# Designing a minibinder against a DUF5678 domain-containing protein

The surface this binder covers is a patch of short helices and a connecting loop, rich in aromatic side chains and edged with polar ones. It belongs to a DUF5678 domain-containing protein from Methanosarcinales.

Target sequence: MKLDQKDKDRIVSIVASRYFSEQGWKWIDLNTDISKIHKAHDDLRDQYAAYPYMSRDWYVSNSATKSTHMCENWEELSELVEFLNAYGHHFDFLVKDSKKSLCIASTDGNLSHEEKTAISAARRSRYNVFVFRVDVPEDIDFELMQIGGGM

Starting binder, 94 residues: MLSEEEYKRRLEALIALFEKLIARAEAAIKKAGPEHREEFKKIKKAASIALDIAKELLEDPPDDPSDRDHHVNNDAEGFDELEAAFEKAERRAS

Here is the predicted structure of the unmutated complex.
């Protein structure tokens, strides 16, 4: 079976996220879940505006959505959302061990001009950046095996 | 650092305090004149948000034990601020 680019991208994603989990790192897939970060930000903003009896930092640090955004205070969350609005589509993962890192995951590790610009912007915003390369074969062998016929 | 069991016990105590504050706010809503009732409703809603967060933290504790002390202390501060707001609203309504 010859793998198309969509199949290869799925394999890269699976391998990258599995590796992060094996390291004990927290991770968010930005291709599927970036909207959850934006929703968390908007919901916390609206809760504070309606009920300003606790601080915005309290809402961020104590929210059930903290695992979705991985931020400790309002400034950190606001900066993350602003960065992701501008550059988030260039990255595949947000990853945290002790610090937040942005990850580009690909089959060859090559970077476009636009990706290089986004990496520079991430570094200016004090995020770590790394590339995760996965060698995915062009073909996968398979066989349909008959059961019970010619033993 | 708090053990998972001590963390849960302290969260359960805070949940009980938020439940009591919600009940106090409900009683105040029933007794308040129309001009004061809305503030008690807002305090009740804020306490309900904090209660729901405490219950979620109880069901899904933080993976990092060092976060347990932080969450308990912040929840306790949140309760104190909310109780102070309630008592101020009671004074205005009396």
């Amino acid at each position: 079976m010859k793998l198309d680019q969509k199949d290869k991208d799925r394999i890269v994603s699976i391998v990258a996220s599995r590796y992060f989990s094996e390291q004990g790192w927290k991770w968010i897939d930005l291709n599927t879940d970036i909207s959850k970060i934006h929703k968390a930000h908007d919901d916390l903003r609206d809760q504070y505006a309606a009920y300003p009896y606790m601080s915005r930092d309290w809402y961020v640090s104590n929210s059930a959505t903290k695992s979705t955004h991985m931020c400790e205070n309002w400034e950190e969350l606001s900066e993350l959302v602003e960065f992701l609005n501008a550059y988030g589509h260039h990255f595949d993962f947000l990853v945290k061990d002790s610090k937040k890192s942005l990850c580009i995951a690909s089959t060859d590790g090559n970077l476009s001009h636009e990706e290089k610009t986004a990496i520079s912007a991430a570094r200016r915003s004090r995020y770590n950046v790394f590339v995760f390369r996965v060698d995915v074969p062009e073909d996968i062998d398979f066989e349909l095996m008959q059961i019970g016929g010619g033993m | 650092m708090l053990s998972e069991e001590e963390y849960k016990r302290r969260l359960e105590a805070l949940i009980a305090l938020f439940e009591k504050l919600i009940a106090r706010a409900e009683a105040a809503i029933k007794k308040a004149g129309p001009e004061h009732r809305e503030e008690f409703k807002k305090i009740k809603k804020a306490a309900s948000i904090a209660l729901d967060i405490a219950k979620e933290l109880l069901e899904d504790p933080p993976d990092d034990p060092s976060d347990r002390d932080h969450h308990v202390n912040n929840d306790a501060e949140g309760f104190d601020e909310l109780e102070a707001a309630f008592e101020k609203a009671e004074r205005r309504a009396s």

All the structures here are models, and every effect on binding comes from a calculation rather than a bench measurement.

The binder uses its second and third helices. On helix 2, K42, I43, K45, A46 and I49 gather around the target's loop tyrosines Y51 and Y53, while A50 and I53 meet the target's W58. On helix 3, H70, H71 and N74 hydrogen-bond to the target's S61, N62 and W58 respectively, and L82 and A85 lie against its Y53.

Every edit is in the binder, and each candidate is built on and compared with the incumbent, the best design so far.

## K to I at position 42, I to F at 43, I to V at 53, L to R at 57

This candidate is predicted to bind worse. In the incumbent, K42 and I43 both lean on the target's Y53, I53 covers its W58 and N62, and L57 only grazes N62. A branched side chain beside a new ring may fit the tyrosine loop poorly, but the model finds no reliable placement to check that against.

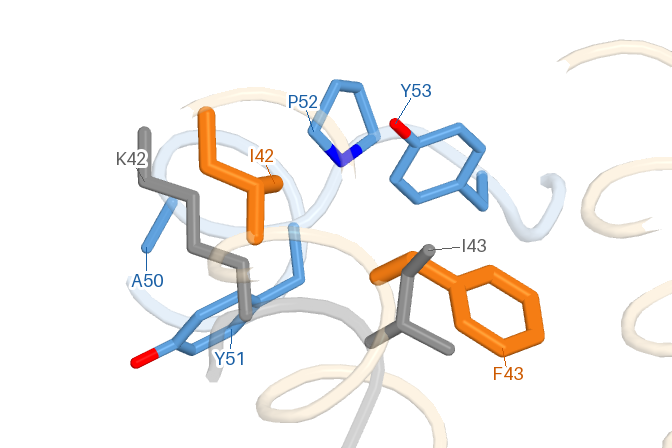
K to I at position 42 and I to F at 43 near the target's Y51 and Y53, with old side chains gray, new ones orange and target residues blue. Only one of the repeated predictions is pictured each time, with dashes for its possible hydrogen bonds; a bond that most other predictions lack is treated as absent in the text.

## K to Y at position 42, K to Y at 45, H to R at 70, G to Y at 78

The predicted effect is negative. Both lysines had rested their flexible chains on the target's Y51, H70 had bonded to its S61, and G78 had sat just off its M54 and W58. The tyrosines may add more bulk than these spots allow, though the new arrangement is too uncertain to say.

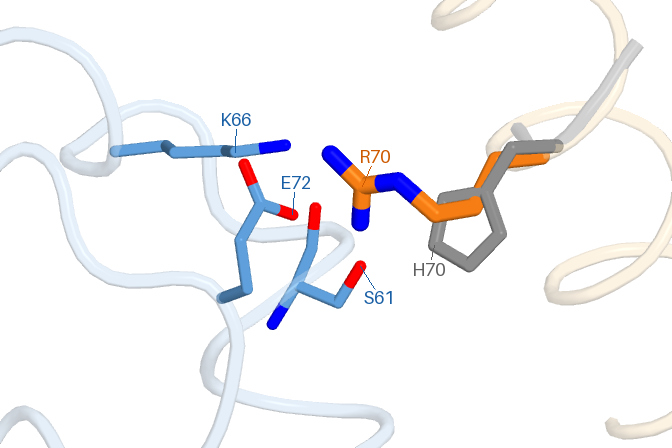
H to R at position 70, overlaid on the incumbent's pose, near the target's S61, K66 and E72.

## A to V at position 46, L to F at 57

The pair is expected to reduce affinity. Binder A46 tucks against the target's Y51 and Y53, whereas L57 is peripheral. No trustworthy complex emerges, and although valine could crowd the tyrosines, the phenylalanine may share the blame.

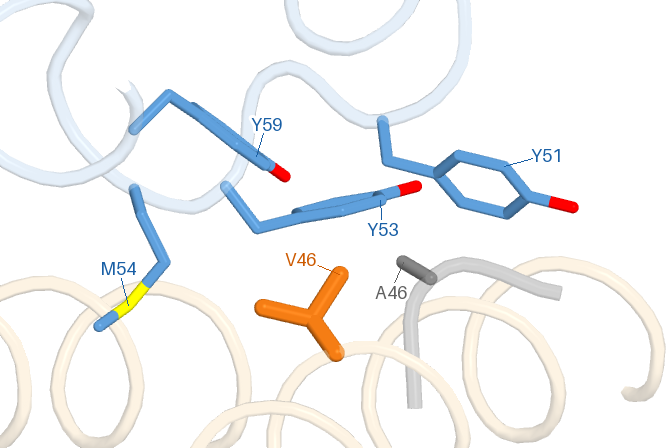
A to V at position 46 among the target's Y51, Y53, M54 and Y59.

## A to E at position 50, L to D at 82

These edits are predicted to be harmful. Binder A50 faces the target's W58, and L82 rests on its Y53 and M54. The new contacts are unresolved, but carboxylates are costly to strip of water, which plausibly makes them poor partners for these largely nonpolar surfaces.

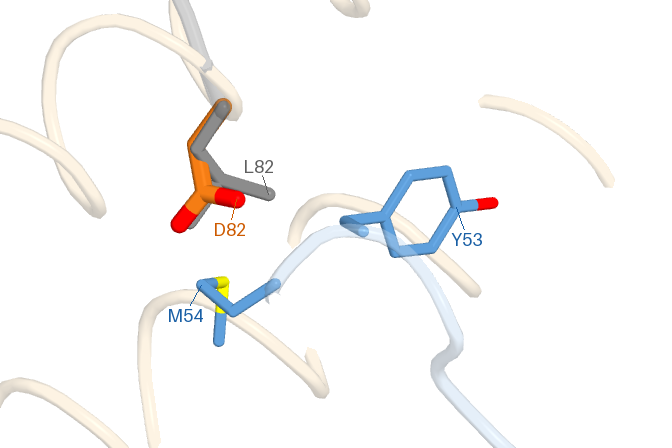
L to D at position 82, overlaid on the incumbent's pose, beside the target's Y53 and M54.

## I to L at position 43, A to H at 46, A to V at 50, H to Y at 71

Together these are predicted to diminish binding, and the model cannot settle on a docking. Both alanines grow where they had met the target's aromatic rings, so crowding is a reasonable guess. The set also alters a contact with the target's Y53 and replaces the histidine that bonded to its N62.

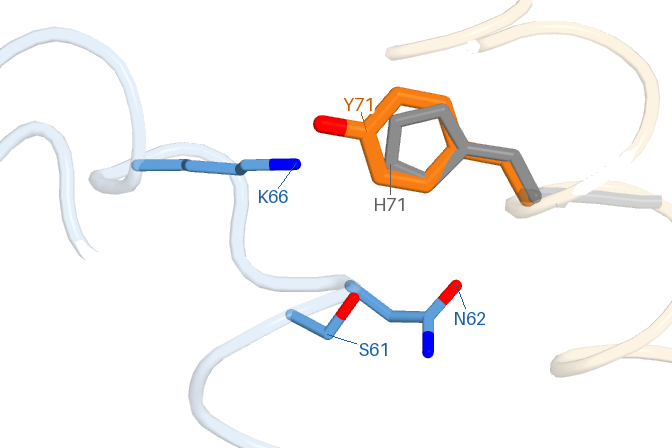
H to Y at position 71, overlaid on the incumbent's pose, near the target's S61, N62 and K66.

## I to V at position 49, A to D at 50

The candidate is predicted to bind worse than the incumbent. Valine shortens a side chain that lay on the target's Y51, and aspartate brings charge to the spot facing its W58. No dependable structure results, but a preference for alanine at 50 would fit all the replacements tried there.

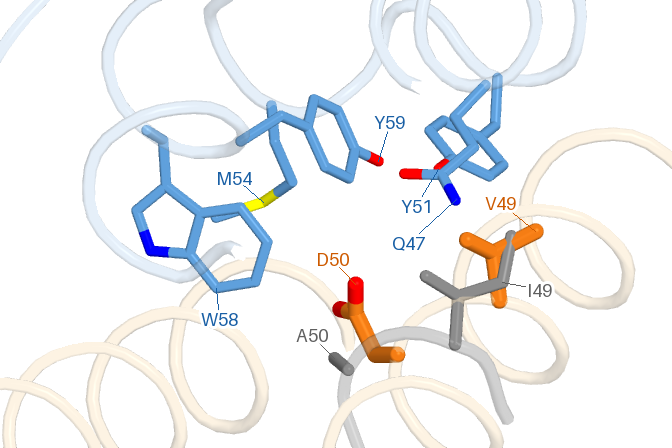
I to V at position 49 and A to D at 50 near the target's Y51, M54 and W58.

## K to R at position 42, I to L at 43, A to R at 85

The predicted effect is negative, and the starting design remains the incumbent. All three original residues touch the target's Y53. Alanine to arginine is the most drastic change and might overfill that area, but with the binder's placement in doubt this is conjecture.

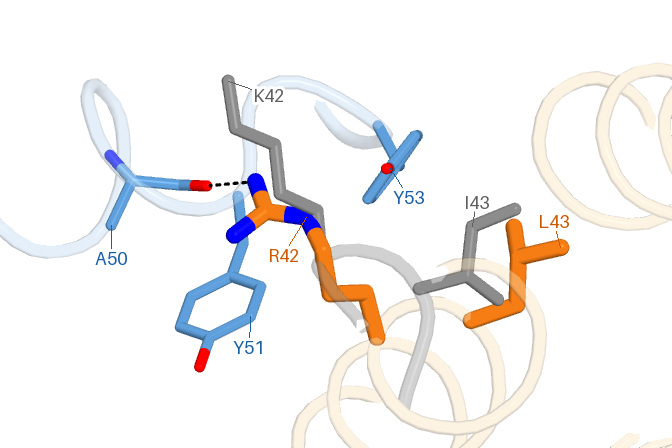
K to R at position 42 and I to L at 43 beside the target's A50, Y51 and Y53.

## K to R at position 42, I to V at 53, E to D at 81

This set is expected to enhance affinity greatly, and it becomes the incumbent. Binder R42 keeps the lysine's contacts with the target's Y51 and Y53, and V53 keeps the isoleucine's with W58 and N62. Binder D81 still only brushes the loop, now including the target's S55, while H71 loses its bond to the target's N62.

Arginine's flat, charged head suits tyrosine rings, but such similar contacts do not explain so large a gain. Both R42 and V53 also appeared in earlier losers, so accompanying edits matter.

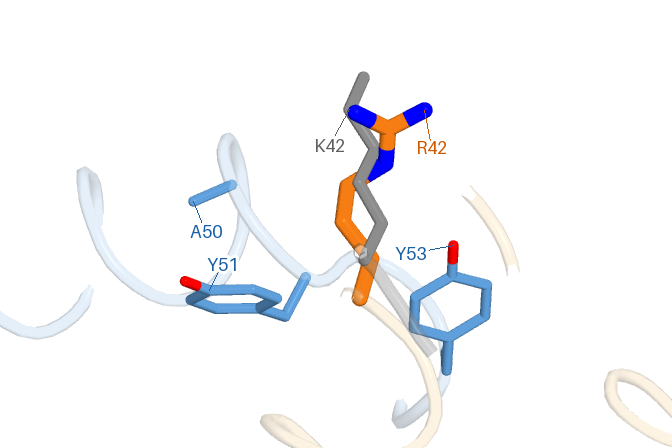
K to R at position 42 beside the target's A50, Y51 and Y53.

## L to M at position 57, D to E at 81

These edits are predicted to diminish binding sharply, leaving no credible docking. Binder L57 had no consistent contact, and D81 only skimmed the target's Y53, M54 and S55. Undoing the edit at 81 may matter, but the contacts offer no explanation.

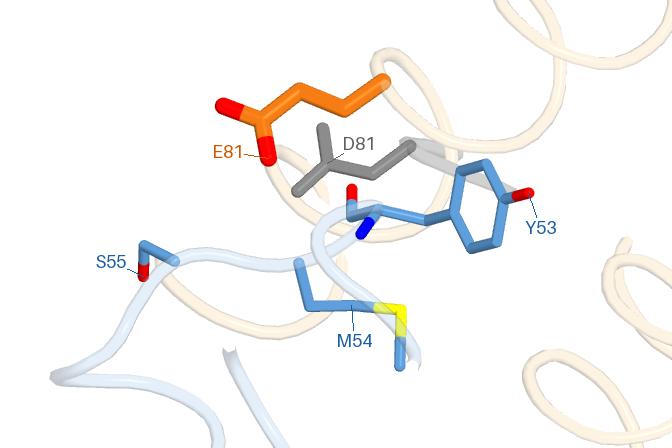
D to E at position 81 near the target's Y53, M54 and S55.

## R to W at position 42, A to Y at 46, E to H at 56, H to Y at 71

The combination is predicted to be very harmful. Binder E56 and H71 had little or no contact, but R42 and A46 sat against the target's tyrosines, with A46 also reaching its M54. The complex is now poorly defined, perhaps because large rings cannot fit where the target's own rings already lie.

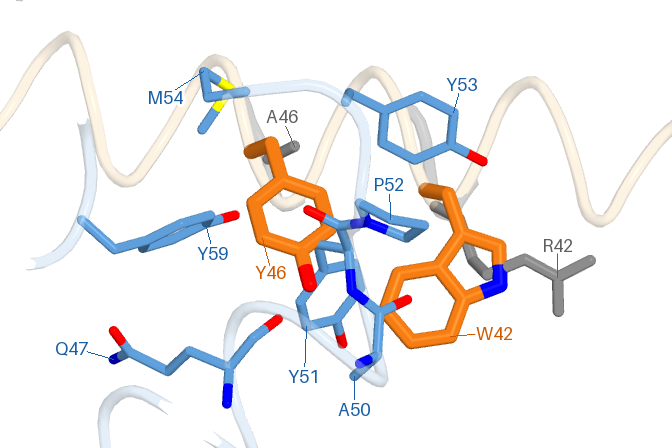
A to Y at position 46 and R to W at 42, overlaid on the incumbent's pose, near the target's Y51, Y53 and M54.

## R to N at position 42, K to A at 45, N to H at 74, E to R at 77

This candidate is expected to reduce affinity. Binder N42 and A45 keep their tyrosine partners, though shorter side chains probably cover less of them. Binder H74 retains the backbone hydrogen bond with the target's W58 but no longer nestles against it, and position 77 stays out of contact. A new bond from binder D75 to the target's N62 apparently does not compensate.

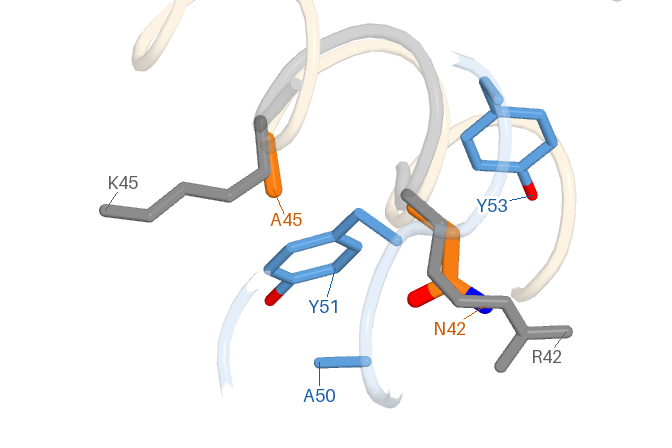
R to N at position 42 and K to A at 45 near the target's A50, Y51 and Y53.

## K to E at position 20, N to M at 74

The pair is predicted to boost binding, and both edits carry forward. Position 20, on helix 1, makes no lasting contact with either residue. Binder M74 gives up the backbone hydrogen bond but still lies on the target's W58, a natural partner for a flexible nonpolar chain. Meanwhile, binder R42 gains a hydrogen bond to the target's Y53. Either contact could contribute, and neither edit is tested alone.

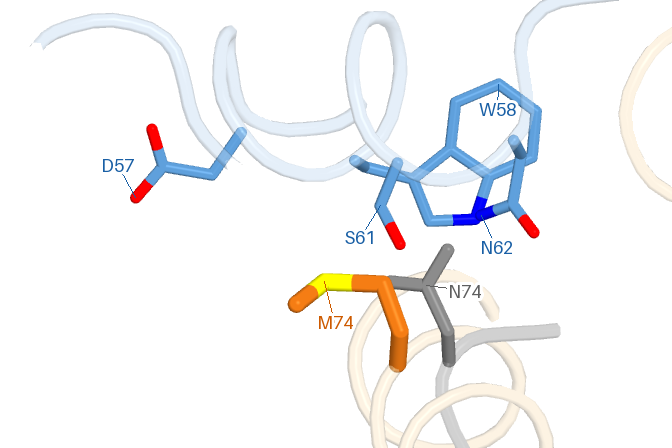
N to M at position 74 near the target's D57, W58, S61 and N62.

## R to H at position 42, A to D at 46, L to F at 57, M to F at 74

The predicted effect is strongly negative, with no reliable pose to inspect. Histidine probably cannot reproduce R42's bonds to the target's Y53 and A50 backbone, and aspartate puts charge where A46 was nestled in the loop. The phenylalanines add rigid bulk near the target's N62 and W58.

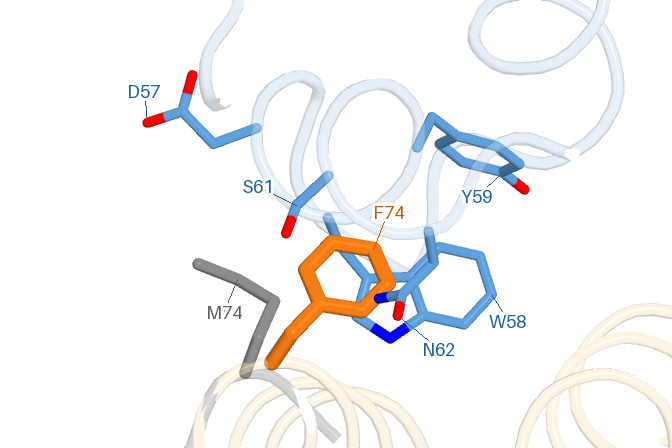
M to F at position 74, overlaid on the incumbent's pose, near the target's W58, S61 and N62.

## A to L at position 46, V to A at 53

This candidate is predicted to bind much worse. Binder L46 keeps the target's Y53 and M54 but trades Y51 for Y59, and A53 keeps N62 but loses W58. Binder K45 and I49 also come off the target's Y51. Binder R42 picks up that ring but loses its bond to the target's A50 backbone, while H71 gains bonds to the target's S61 and E72.

The pattern suggests that the binder shifts, and that new polar contacts do not repay the lost packing against aromatic rings.

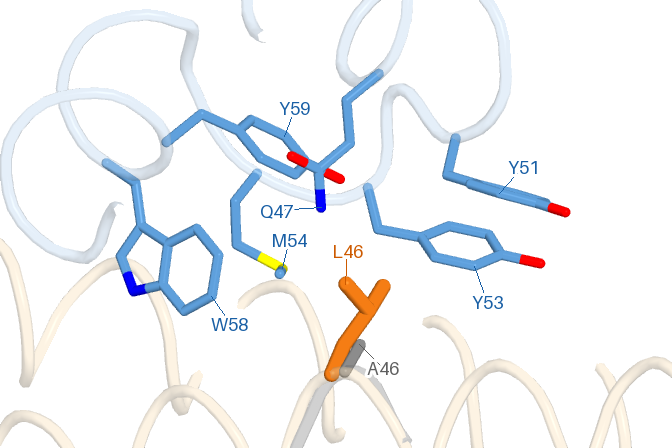
A to L at position 46, with the incumbent overlaid on the new pose, among the target's Y51, Y53, M54, W58 and Y59.

## R to Y at position 42, A to K at 85

A large drop in affinity is expected. Tyrosine removes the arginine that bonded to the target's Y53 and A50 backbone, while lysine lengthens a small contact with that same Y53. The docking is uncertain, though the result echoes earlier losses with rings at 42 or a long, charged residue at 85.

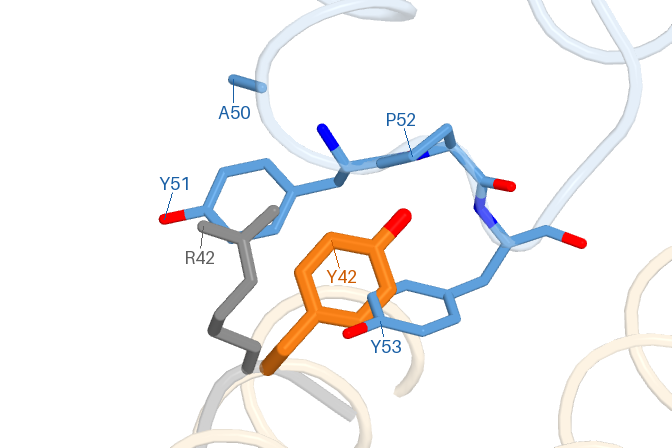
R to Y at position 42, overlaid on the incumbent's pose, near the target's A50, Y51 and Y53.

## I to M at position 43, L to K at 57, M to N at 74, F to I at 86

The set is predicted to be helpful and becomes the incumbent. Binder K57 hydrogen-bonds to the target's N62, which leucine only grazed. The restored N74 also bonds to N62, and swaps methionine's packing on the target's W58 for a backbone hydrogen bond. Binder M43 stays on the target's Y53, and position 86 remains off the interface.

Elsewhere, binder R42 adds contact with the target's Y51 but loses its backbone bond to A50, and binder H70 releases the target's S61. Satisfying the N62 amide plausibly outweighs those losses. Since edits to and from methionine both accompany gains, position 74 seems to depend on context.

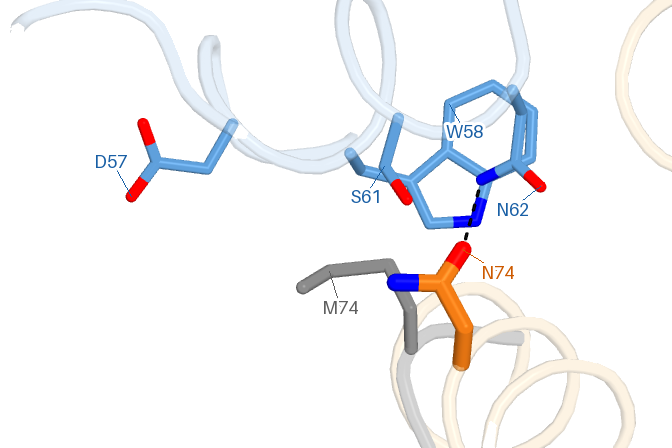
M to N at position 74 near the target's D57, W58, S61 and N62.

## A to S at position 46, K to R at 57, N to H at 74, G to Y at 78

These edits are predicted to diminish binding substantially. They replace both binder residues that bond to the target's N62, add a hydroxyl facing its Y53 and M54, and put a ring where glycine left room near its W58. Any could be responsible, and the model gives no firm structure to separate them.

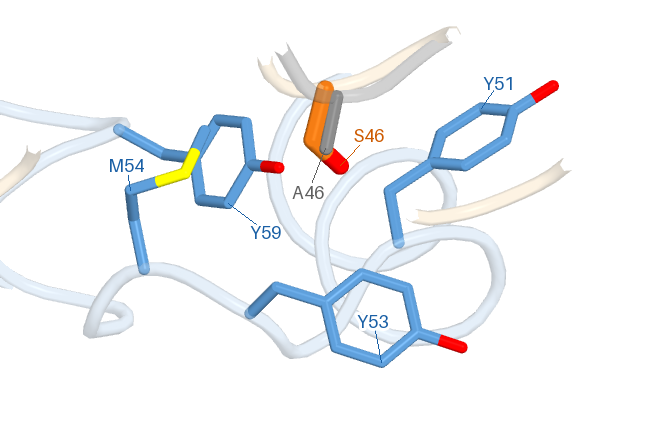
A to S at position 46, overlaid on the incumbent's pose, near the target's Y51, Y53, M54 and Y59.

## The final design and what the target wants

The best design overall is the incumbent carrying M43 and K57. It is predicted to bind far better than the start, and its interface is modelled with confidence. Its net edits are K to E at position 20, K to R at 42, I to M at 43, I to V at 53, L to K at 57, E to D at 81 and F to I at 86.

Final sequence: MLSEEEYKRRLEALIALFEELIARAEAAIKKAGPEHREEFKRMKKAASIALDVAKEKLEDPPDDPSDRDHHVNNDAEGFDDLEAAIEKAERRAS

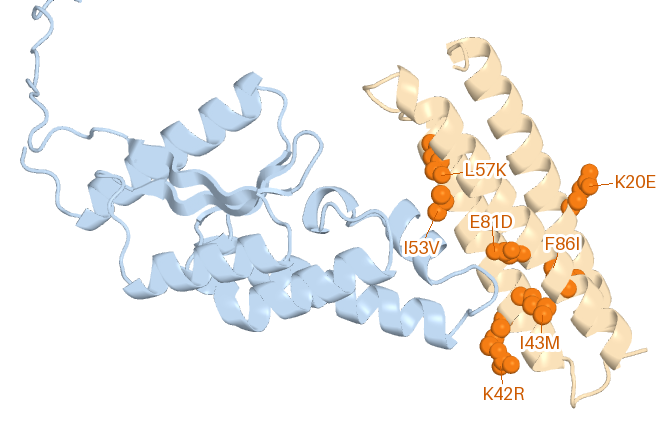
The final complex, with the target pale blue, the binder pale orange and side chains that differ from the start as orange spheres.

The predictions favor a binder that fits closely around the target's Y51, Y53 and W58. For the tyrosines, that means arginine at binder position 42, lysine's long chain at 45, and nonpolar residues at 43, 49 and 82. For the tryptophan, it means a modest nonpolar side chain such as valine at 53. At the polar edge, lysine at 57 and asparagine at 74 supply hydrogen bonds to the target's N62, though methionine at 74 also features in a winning candidate.

They also favor keeping alanine at binder positions 46, 50 and 85 and glycine at 78, since every candidate that replaces one is predicted to bind worse. Avoid added bulk there, rings at 42, and acidic residues against the nonpolar patch. Because the edits always come in groups, these preferences are inferences from patterns across candidates.